Substitutions in an antibody Fv modelled against bacterial ribonuclease P protein

The target is the protein component of bacterial ribonuclease P: MSGFSLRKDERILKGPHFKEVLTKGEKFQTGNFTVIFNPNDADKNRLGITVSKKVGNAVKRNRVKRLVREFFRLNKTQIPCCHDIVFIAKKGAASLNYFTLYEELKGFLE

The starting binder is an antibody Fv: VH: QVQLVQSGAEVKKPGASVKVSCKAFGYTFTTAYIHWVRQAPGQGLEWVGWINPYYGDTNYAQKFQGRVTMTRDTSISTAYMELSRLRSDDTAVYYCARQAPLTRSFDIWGQGTMVTVSS VL: DIQMTQSPSSVSASVGDRVTIACRASESIHSWLNWYQQRPGKAPQLLIYASDTLQSGVPSRFSGSGSGTDFTLTINSLQPEDFATYYCQQVWTSPITFGGGTKLEIK

Backbone model:
Amino acid sequence: MSGFSLRKDERILKGPHFKEVLTKGEKFQTGNFTVIFNPNDADKNRLGITVSKKVGNAVKRNRVKRLVREFFRLNKTQIPCCHDIVFIAKKGAASLNYFTLYEELKGFLE
Amino acid sequence: QVQLVQSGAEVKKPGASVKVSCKAFGYTFTTAYIHWVRQAPGQGLEWVGWINPYYGDTNYAQKFQGRVTMTRDTSISTAYMELSRLRSDDTAVYYCARQAPLTRSFDIWGQGTMVTVSS
Amino acid sequence: DIQMTQSPSSVSASVGDRVTIACRASESIHSWLNWYQQRPGKAPQLLIYASDTLQSGVPSRFSGSGSGTDFTLTINSLQPEDFATYYCQQVWTSPITFGGGTKLEIK
Repeated sequence: MSGFSLRKDERILKGPHFKEVLTKGEKFQTGNFTVIFNPNDADKNRLGITVSKKVGNAVKRNRVKRLVREFFRLNKTQIPCCHDIVFIAKKGAASLNYFTLYEELKGFLE
Repeated sequence: QVQLVQSGAEVKKPGASVKVSCKAFGYTFTTAYIHWVRQAPGQGLEWVGWINPYYGDTNYAQKFQGRVTMTRDTSISTAYMELSRLRSDDTAVYYCARQAPLTRSFDIWGQGTMVTVSS
Repeated sequence: DIQMTQSPSSVSASVGDRVTIACRASESIHSWLNWYQQRPGKAPQLLIYASDTLQSGVPSRFSGSGSGTDFTLTINSLQPEDFATYYCQQVWTSPITFGGGTKLEIK
């Protein structure tokens, strides 16, 4: 294992599963994120990311998506199998770097 | 450092109500569900329900539906459980507990609040 | 509702013994089972989550196993401080339910 690589099937939360998580999921709230998650019946964790247009332009939104993917990738050994997890980034997320994002989200892993 | 601190013991008569508080320290109160669990003397653990402190939504065990109300005050990081129309079989220690998000485990418990209902 | 049945309801054992406590769910809960220790007069403390994973700070003499409907908690080399009541808990579906408890008596 290349340590913390994010496999393709771990990155893809398809439409029906995405909607189910949003409808039925439990929530973990921070200043800049809503994390919605639900146990799944697959053999792997699956990740979805939604970044509000209020975060900024496409460059800013894509940067936030990269930071969230990095968080998931680097901490996936601390995420018990198996969940569908959606990160919803809020307006202030554009100002984060990896360290400040980690500090905000680390409680999710506890 | 992370802890939940509950209000003190209560003695009530049948028919009264009791409101137990649970104050959170050392973490961001709104990020984690708070559960309430009770334990009658010499008996096992019984789940009462949960509150999501961020939105204030709740879920109660059917046995308590209509008699329990869970609320919170986010400005002082405190959850509350109010049980009305008390009966002698409501005599128990009432615990609050924090739910760890991914494991759904109760990783932090309050010290418990003894509620005694006697005629 | 998912019923959780623990056995035995009590057990007496000596320091150094190996003790096994069983928990059975009325329907599959996959691995969504937690174990708690409650010492007399104290709040419960989390020992094991996800059926088999030790909570931080829990001695390695504790272990959990099982999936589906049948689960066990094992204490290897029982210590005097292990005198307590042990509860399993399913967290697969609401309402959350606990087993009836197993009281472990030393000696």

Numbering is sequential along each chain and follows no antibody scheme. The site spans the target's strand from E26 to Q29, the stretch from F37 to A42, the segment from I79 to H83, and the C-terminal residues G107 to E110. All structures and outcomes are computed, and none has been confirmed by experiment.

The starting Fv serves as the incumbent, the best design so far. The first design changes heavy-chain Y to Q at position 54, in CDR-H2, where the ring rests against target Q29. In this variant, predicted recognition of the target is poorer. No reliable pose emerges, but loss of the ring's packing is a plausible cause.

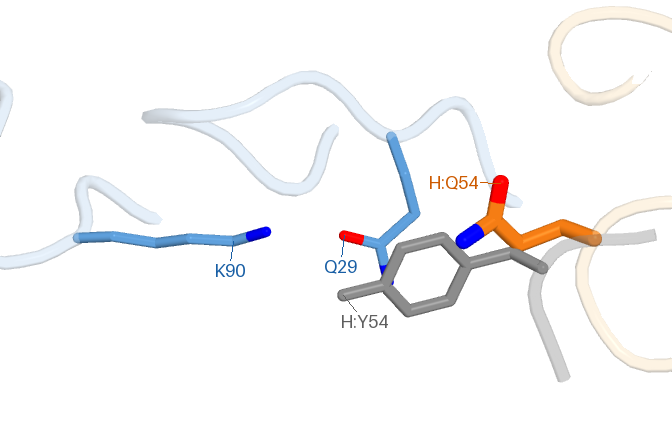
Heavy-chain Y to Q at position 54, with the old side chain gray, the new one orange, and target Q29 and K90 blue. The close-ups each come from a single predicted structure, whose polar contacts are dashed; the text follows the consensus of the predictions, so the two can differ.

The next design changes heavy-chain T to L at position 31 and A to Y at position 32 in CDR-H1, and A to R at position 100 in CDR-H3. T31 contacts target F28, A32 has no steady partner, and A100 grazes target E110. Under these substitutions, the interface is expected to become far stronger, and the design becomes the incumbent. L31 and Y32 both lie against F28, while Y32 and R100 pack against target G107 and E110, respectively, and hydrogen-bond to their backbones. The larger side chains probably fill unused space, although their separate shares are unresolved here.

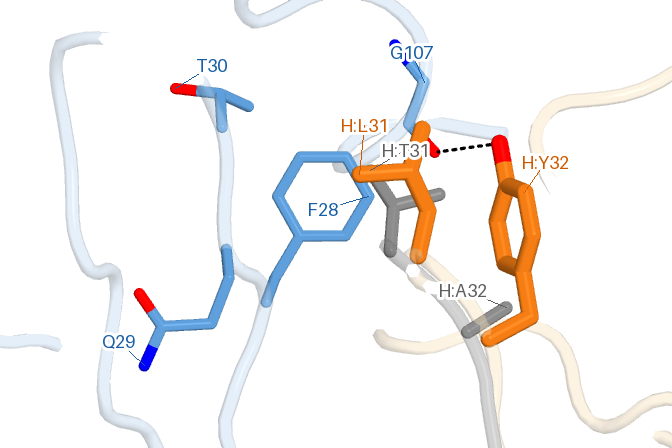
Heavy-chain T to L at position 31 and A to Y at position 32, with target F28 and G107.

Heavy-chain R to N at position 100 replaces the arginine that meets target E110. Once it is introduced, the Fv is predicted to bind far more weakly. Its placement is uncertain, but the short, neutral asparagine presumably cannot match arginine's reach toward the acidic C-terminus.

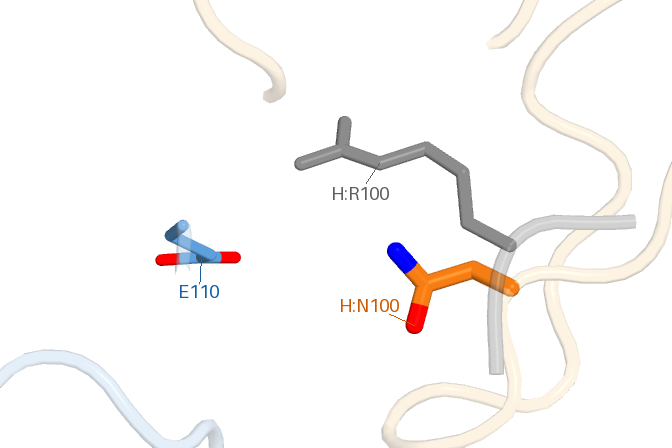
Heavy-chain R to N at position 100, with target E110.

Another design combines heavy-chain Y to L at position 32, P to T at position 101 and R to N at position 104. Y32 contacts target F28 and G107, P101 sits against target F28, F37 and F108, and R104 meets target P39 and forms a salt bridge with E26. In this variant, modelled recognition is far poorer, with no dependable pose. Lost packing and lost charge pairing may both contribute.

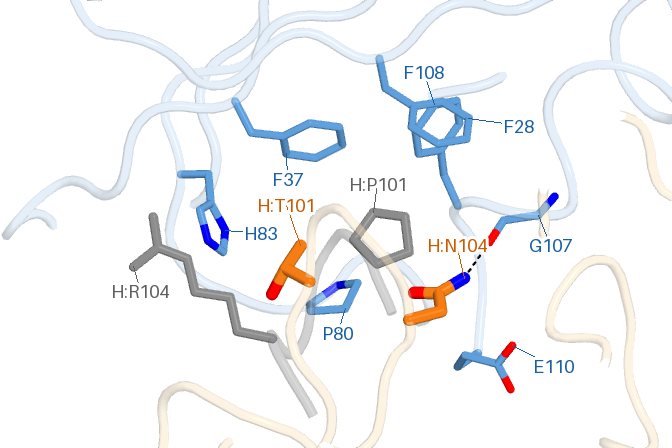
Heavy-chain P to T at position 101 and R to N at position 104, with target F28, F37, H83 and F108.

Heavy-chain Y to Q at position 33 replaces a ring that lies on target E26 and hydrogen-bonds to the K27 backbone. Under this substitution, the computed interface is neither stronger nor weaker, and the incumbent stays. Q33 only brushes E26, suggesting that the tyrosine's contacts add little.

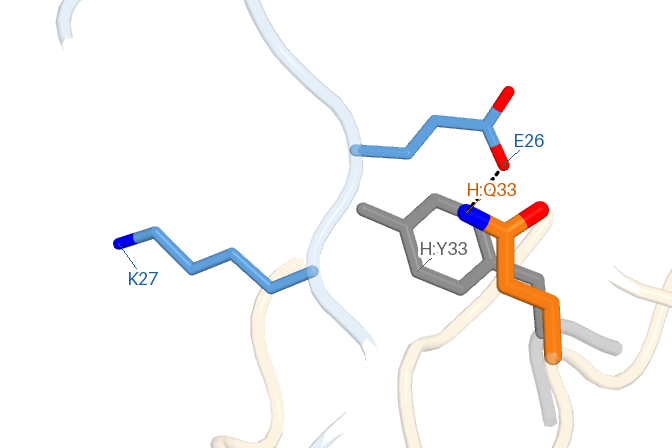
Heavy-chain Y to Q at position 33, with target E26 and K27.

Heavy-chain L to H at position 31 and Q to K at position 99 come together with light-chain P to S at position 95. L31 contacts target F28, Q99 hydrogen-bonds to target E26, and P95 has no steady contact. Once these are introduced, the Fv becomes a far weaker binder in the prediction. It cannot be placed with confidence, so the contacts do not reveal which substitution is responsible.

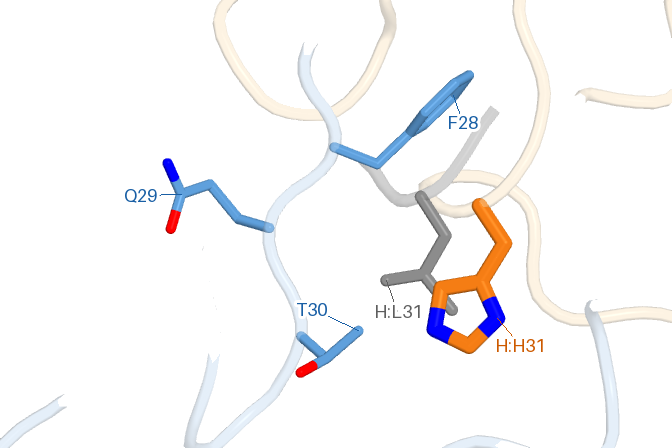
Heavy-chain L to H at position 31, with target F28, Q29 and T30.

The next design has heavy-chain N to D at position 52 and S to T at position 105, plus light-chain W to F at position 32. N52 grazes target K27, S105 has no steady partner, and W32 covers target P39 and H83. In this variant, predicted recognition is intact, and the incumbent is retained. The contacts are essentially unchanged, so a smaller ring appears adequate against P39 and H83.

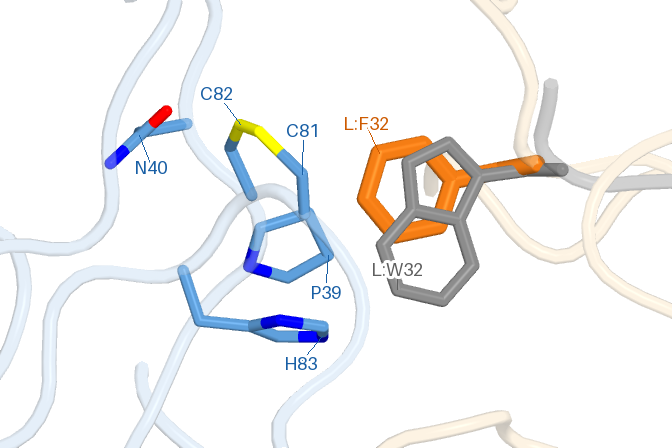
Light-chain W to F at position 32, with target P39 and H83.

Heavy-chain P to I at position 101 alters the residue facing target F28, F37 and F108. Under this substitution, the interface is expected to weaken. I101 keeps those partners and adds target G107, and heavy-chain Y55 reaches target T30, so the contacts do not explain the decline. A branched side chain may suit the loop's shape less well.

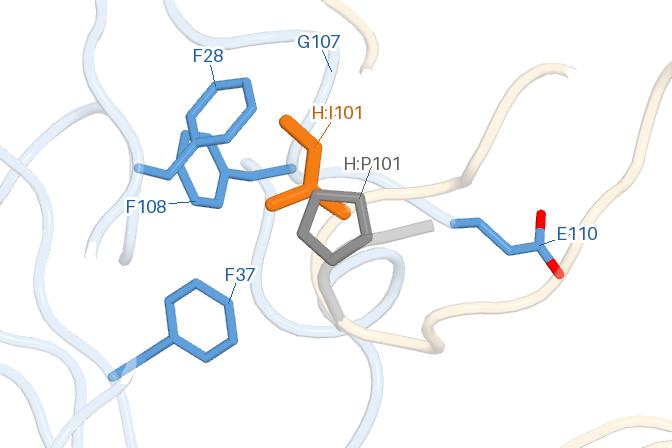
Heavy-chain P to I at position 101, with target F28, F37, G107 and F108.

Heavy-chain Y to H at position 54 exchanges the ring lying on target Q29. Once it is introduced, predicted binding becomes far weaker. No trustworthy pose results, but together with the glutamine variant this suggests that a smaller, more polar side chain cannot stand in for tyrosine.

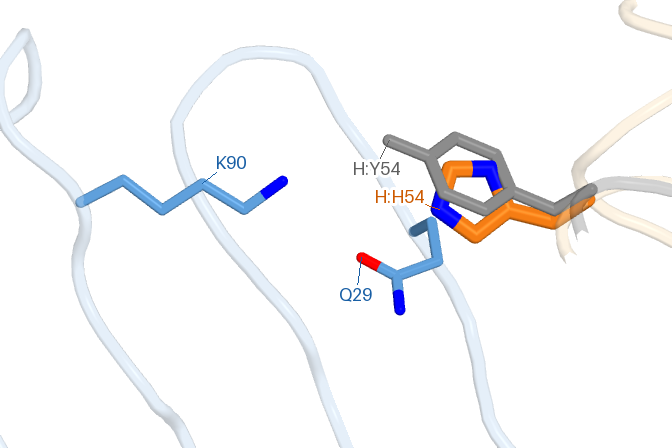
Heavy-chain Y to H at position 54, laid onto the earlier design's pose, with target Q29 and K90.

Heavy-chain P to H at position 101 again varies the contact with target F28, F37 and F108. In this variant, computed recognition is about the same, and proline stays. H101 keeps the aromatic partners and hydrogen-bonds to the target G107 backbone. Proline therefore seems replaceable, and a flat ring may fit more easily than isoleucine.

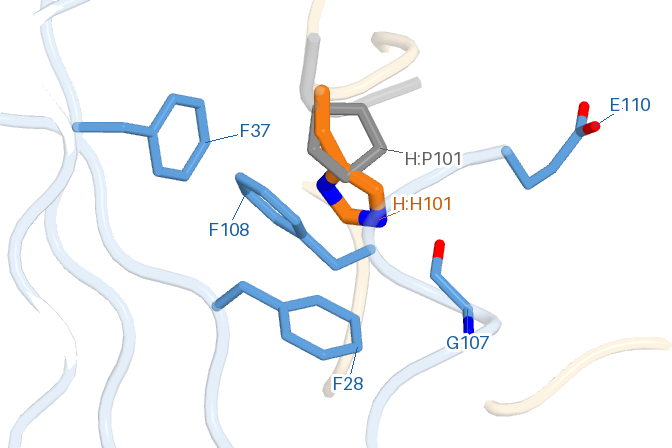
Heavy-chain P to H at position 101, with target F28, F37, G107 and F108.

Light-chain H to K at position 30, in CDR-L1, replaces a residue that scarcely reaches target D41. Under this substitution, the modelled interface becomes stronger, giving a new incumbent. K30 forms a salt bridge with D41 and hydrogen-bonds to the backbone of target N40 and D41. Its length and positive charge likely suit this acidic loop.

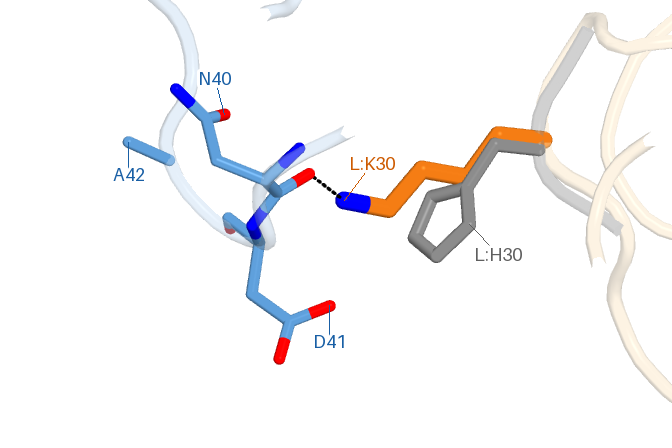
Light-chain H to K at position 30, with target N40, D41 and A42.

Heavy-chain Y to D at position 55 replaces a tyrosine that lies across target K27 and Q29 and hydrogen-bonds to the latter. Once it is introduced, the Fv is predicted to bind more tightly, and the substitution is carried forward. D55 only skims both residues, while heavy-chain N52 gains a hydrogen bond to Q29. That bond, or negative charge near K27, may outweigh the lost packing.

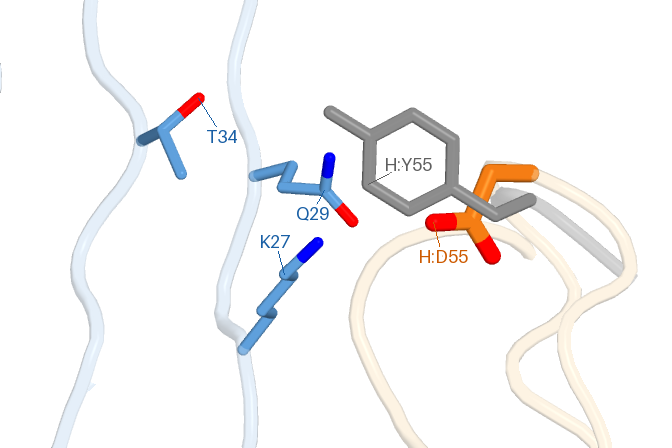
Heavy-chain Y to D at position 55, with target K27, Q29 and T34.

Heavy-chain Y to V at position 54 and R to V at position 100 are combined with light-chain W to Y at position 92. Y54 now hydrogen-bonds to target K90 besides touching Q29, R100 holds target E110, and W92 rests on target P39. In this variant, predicted recognition is poorer. V54 grazes target T30 and G31, Y92 grazes target E26, and V100 has no steady partner. The pose shifts: heavy-chain L31 leaves target F28 for E104 and K106, heavy-chain Y32 loses F28 and its bond to G107, and heavy-chain Y33 moves onto F28. Lost anchoring may explain the shift, but no single substitution can be blamed.

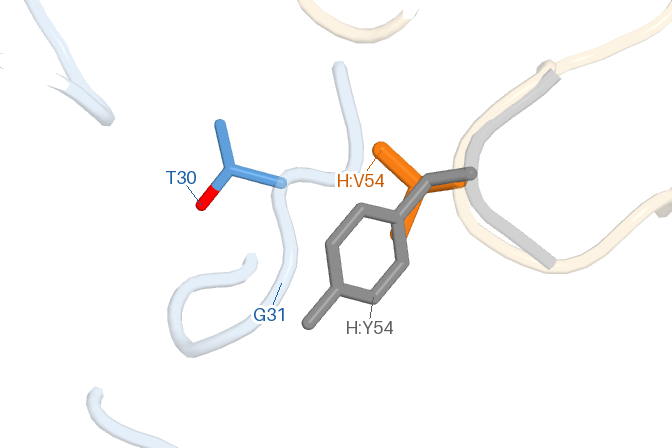
Heavy-chain Y to V at position 54, with the old binder laid onto the new pose beside target T30 and G31.

Heavy-chain L to F at position 31 enlarges a residue touching target F28. Under this substitution, the interface is expected to be about as strong, so leucine stays. F31 contacts target F28 and T30 and heavy-chain Y32 packs against target E110, but heavy-chain P101 loses F28. These changes may cancel.

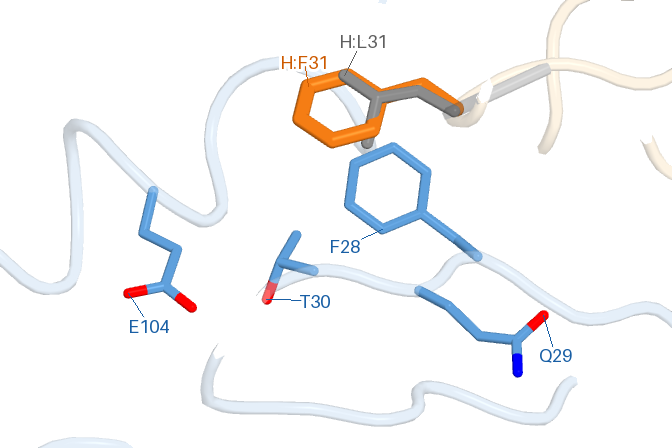
Heavy-chain L to F at position 31, with target F28 and T30.

Heavy-chain N to D at position 52, now made alone, changes the residue hydrogen-bonded to target Q29. Once it is introduced, predicted binding is neither tighter nor weaker, and the incumbent stands. D52 keeps the bond, heavy-chain Y54 engages target T30, and heavy-chain D55 forms a salt bridge with target K27. Why the added contacts bring no gain is unclear.

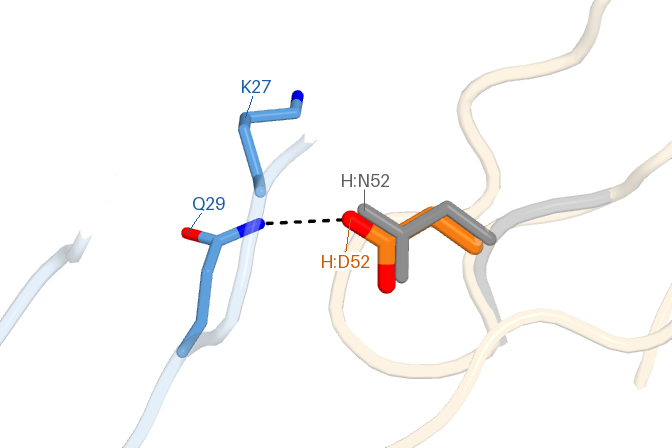
Heavy-chain N to D at position 52, with target K27 and Q29.

Heavy-chain Y to F at position 32 removes the hydroxyl from a residue that contacts target F28 and G107 and hydrogen-bonds to E110 and the G107 backbone. In this variant, modelled recognition is intact, and tyrosine stays. F32 keeps only the G107 packing, while heavy-chain R98 gains a salt bridge with E110, which may compensate.

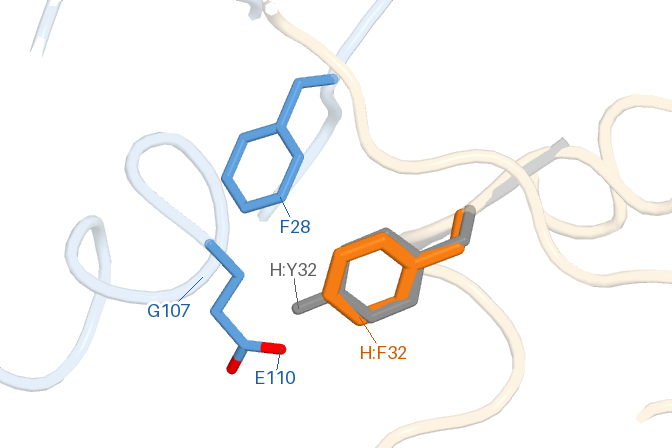
Heavy-chain Y to F at position 32, with target F28, G107 and E110.

The best design overall carries heavy-chain L31, Y32, D55 and R100 with light-chain K30, and its confidently modelled interface ranks far above that of the start: VH: QVQLVQSGAEVKKPGASVKVSCKAFGYTFTLYYIHWVRQAPGQGLEWVGWINPYDGDTNYAQKFQGRVTMTRDTSISTAYMELSRLRSDDTAVYYCARQRPLTRSFDIWGQGTMVTVSS VL: DIQMTQSPSSVSASVGDRVTIACRASESIKSWLNWYQQRPGKAPQLLIYASDTLQSGVPSRFSGSGSGTDFTLTINSLQPEDFATYYCQQVWTSPITFGGGTKLEIK

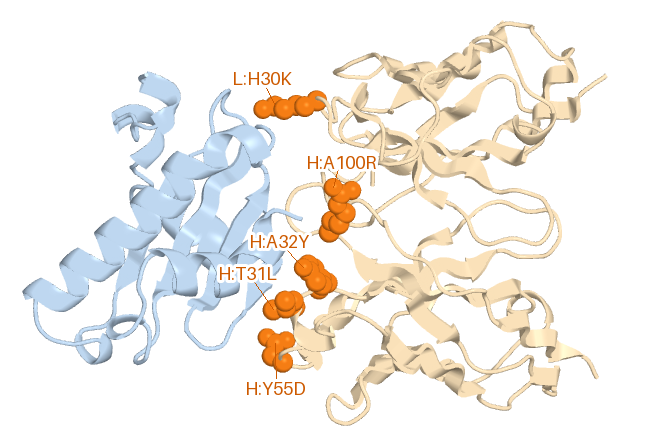
The whole final complex, with the target pale blue, the binder pale orange, and side chains that differ from the start as orange spheres.

The predictions favor a hydrophobic center bordered by complementary charges. Heavy-chain L or F at 31, Y or F at 32, and P or H at 101 suit the patch formed by target F28, F37, G107 and F108. Heavy-chain L102, never varied, nestles among target I79, P80, H83, F108 and L109, and an aromatic residue at light-chain 32 covers target P39 and H83. At the border, the predictions favor heavy-chain R100 at target E110, heavy-chain Y54 on target Q29, heavy-chain D55 near target K27, and light-chain K30 by target N40 and D41, although only its N40 bond persists in the final model. Heavy-chain Q99 and R104 engage target E26 and seem worth keeping, though they are varied only in combinations. The predictions disfavor smaller polar residues at heavy-chain 54, a short neutral residue at heavy-chain 100, and isoleucine at heavy-chain 101.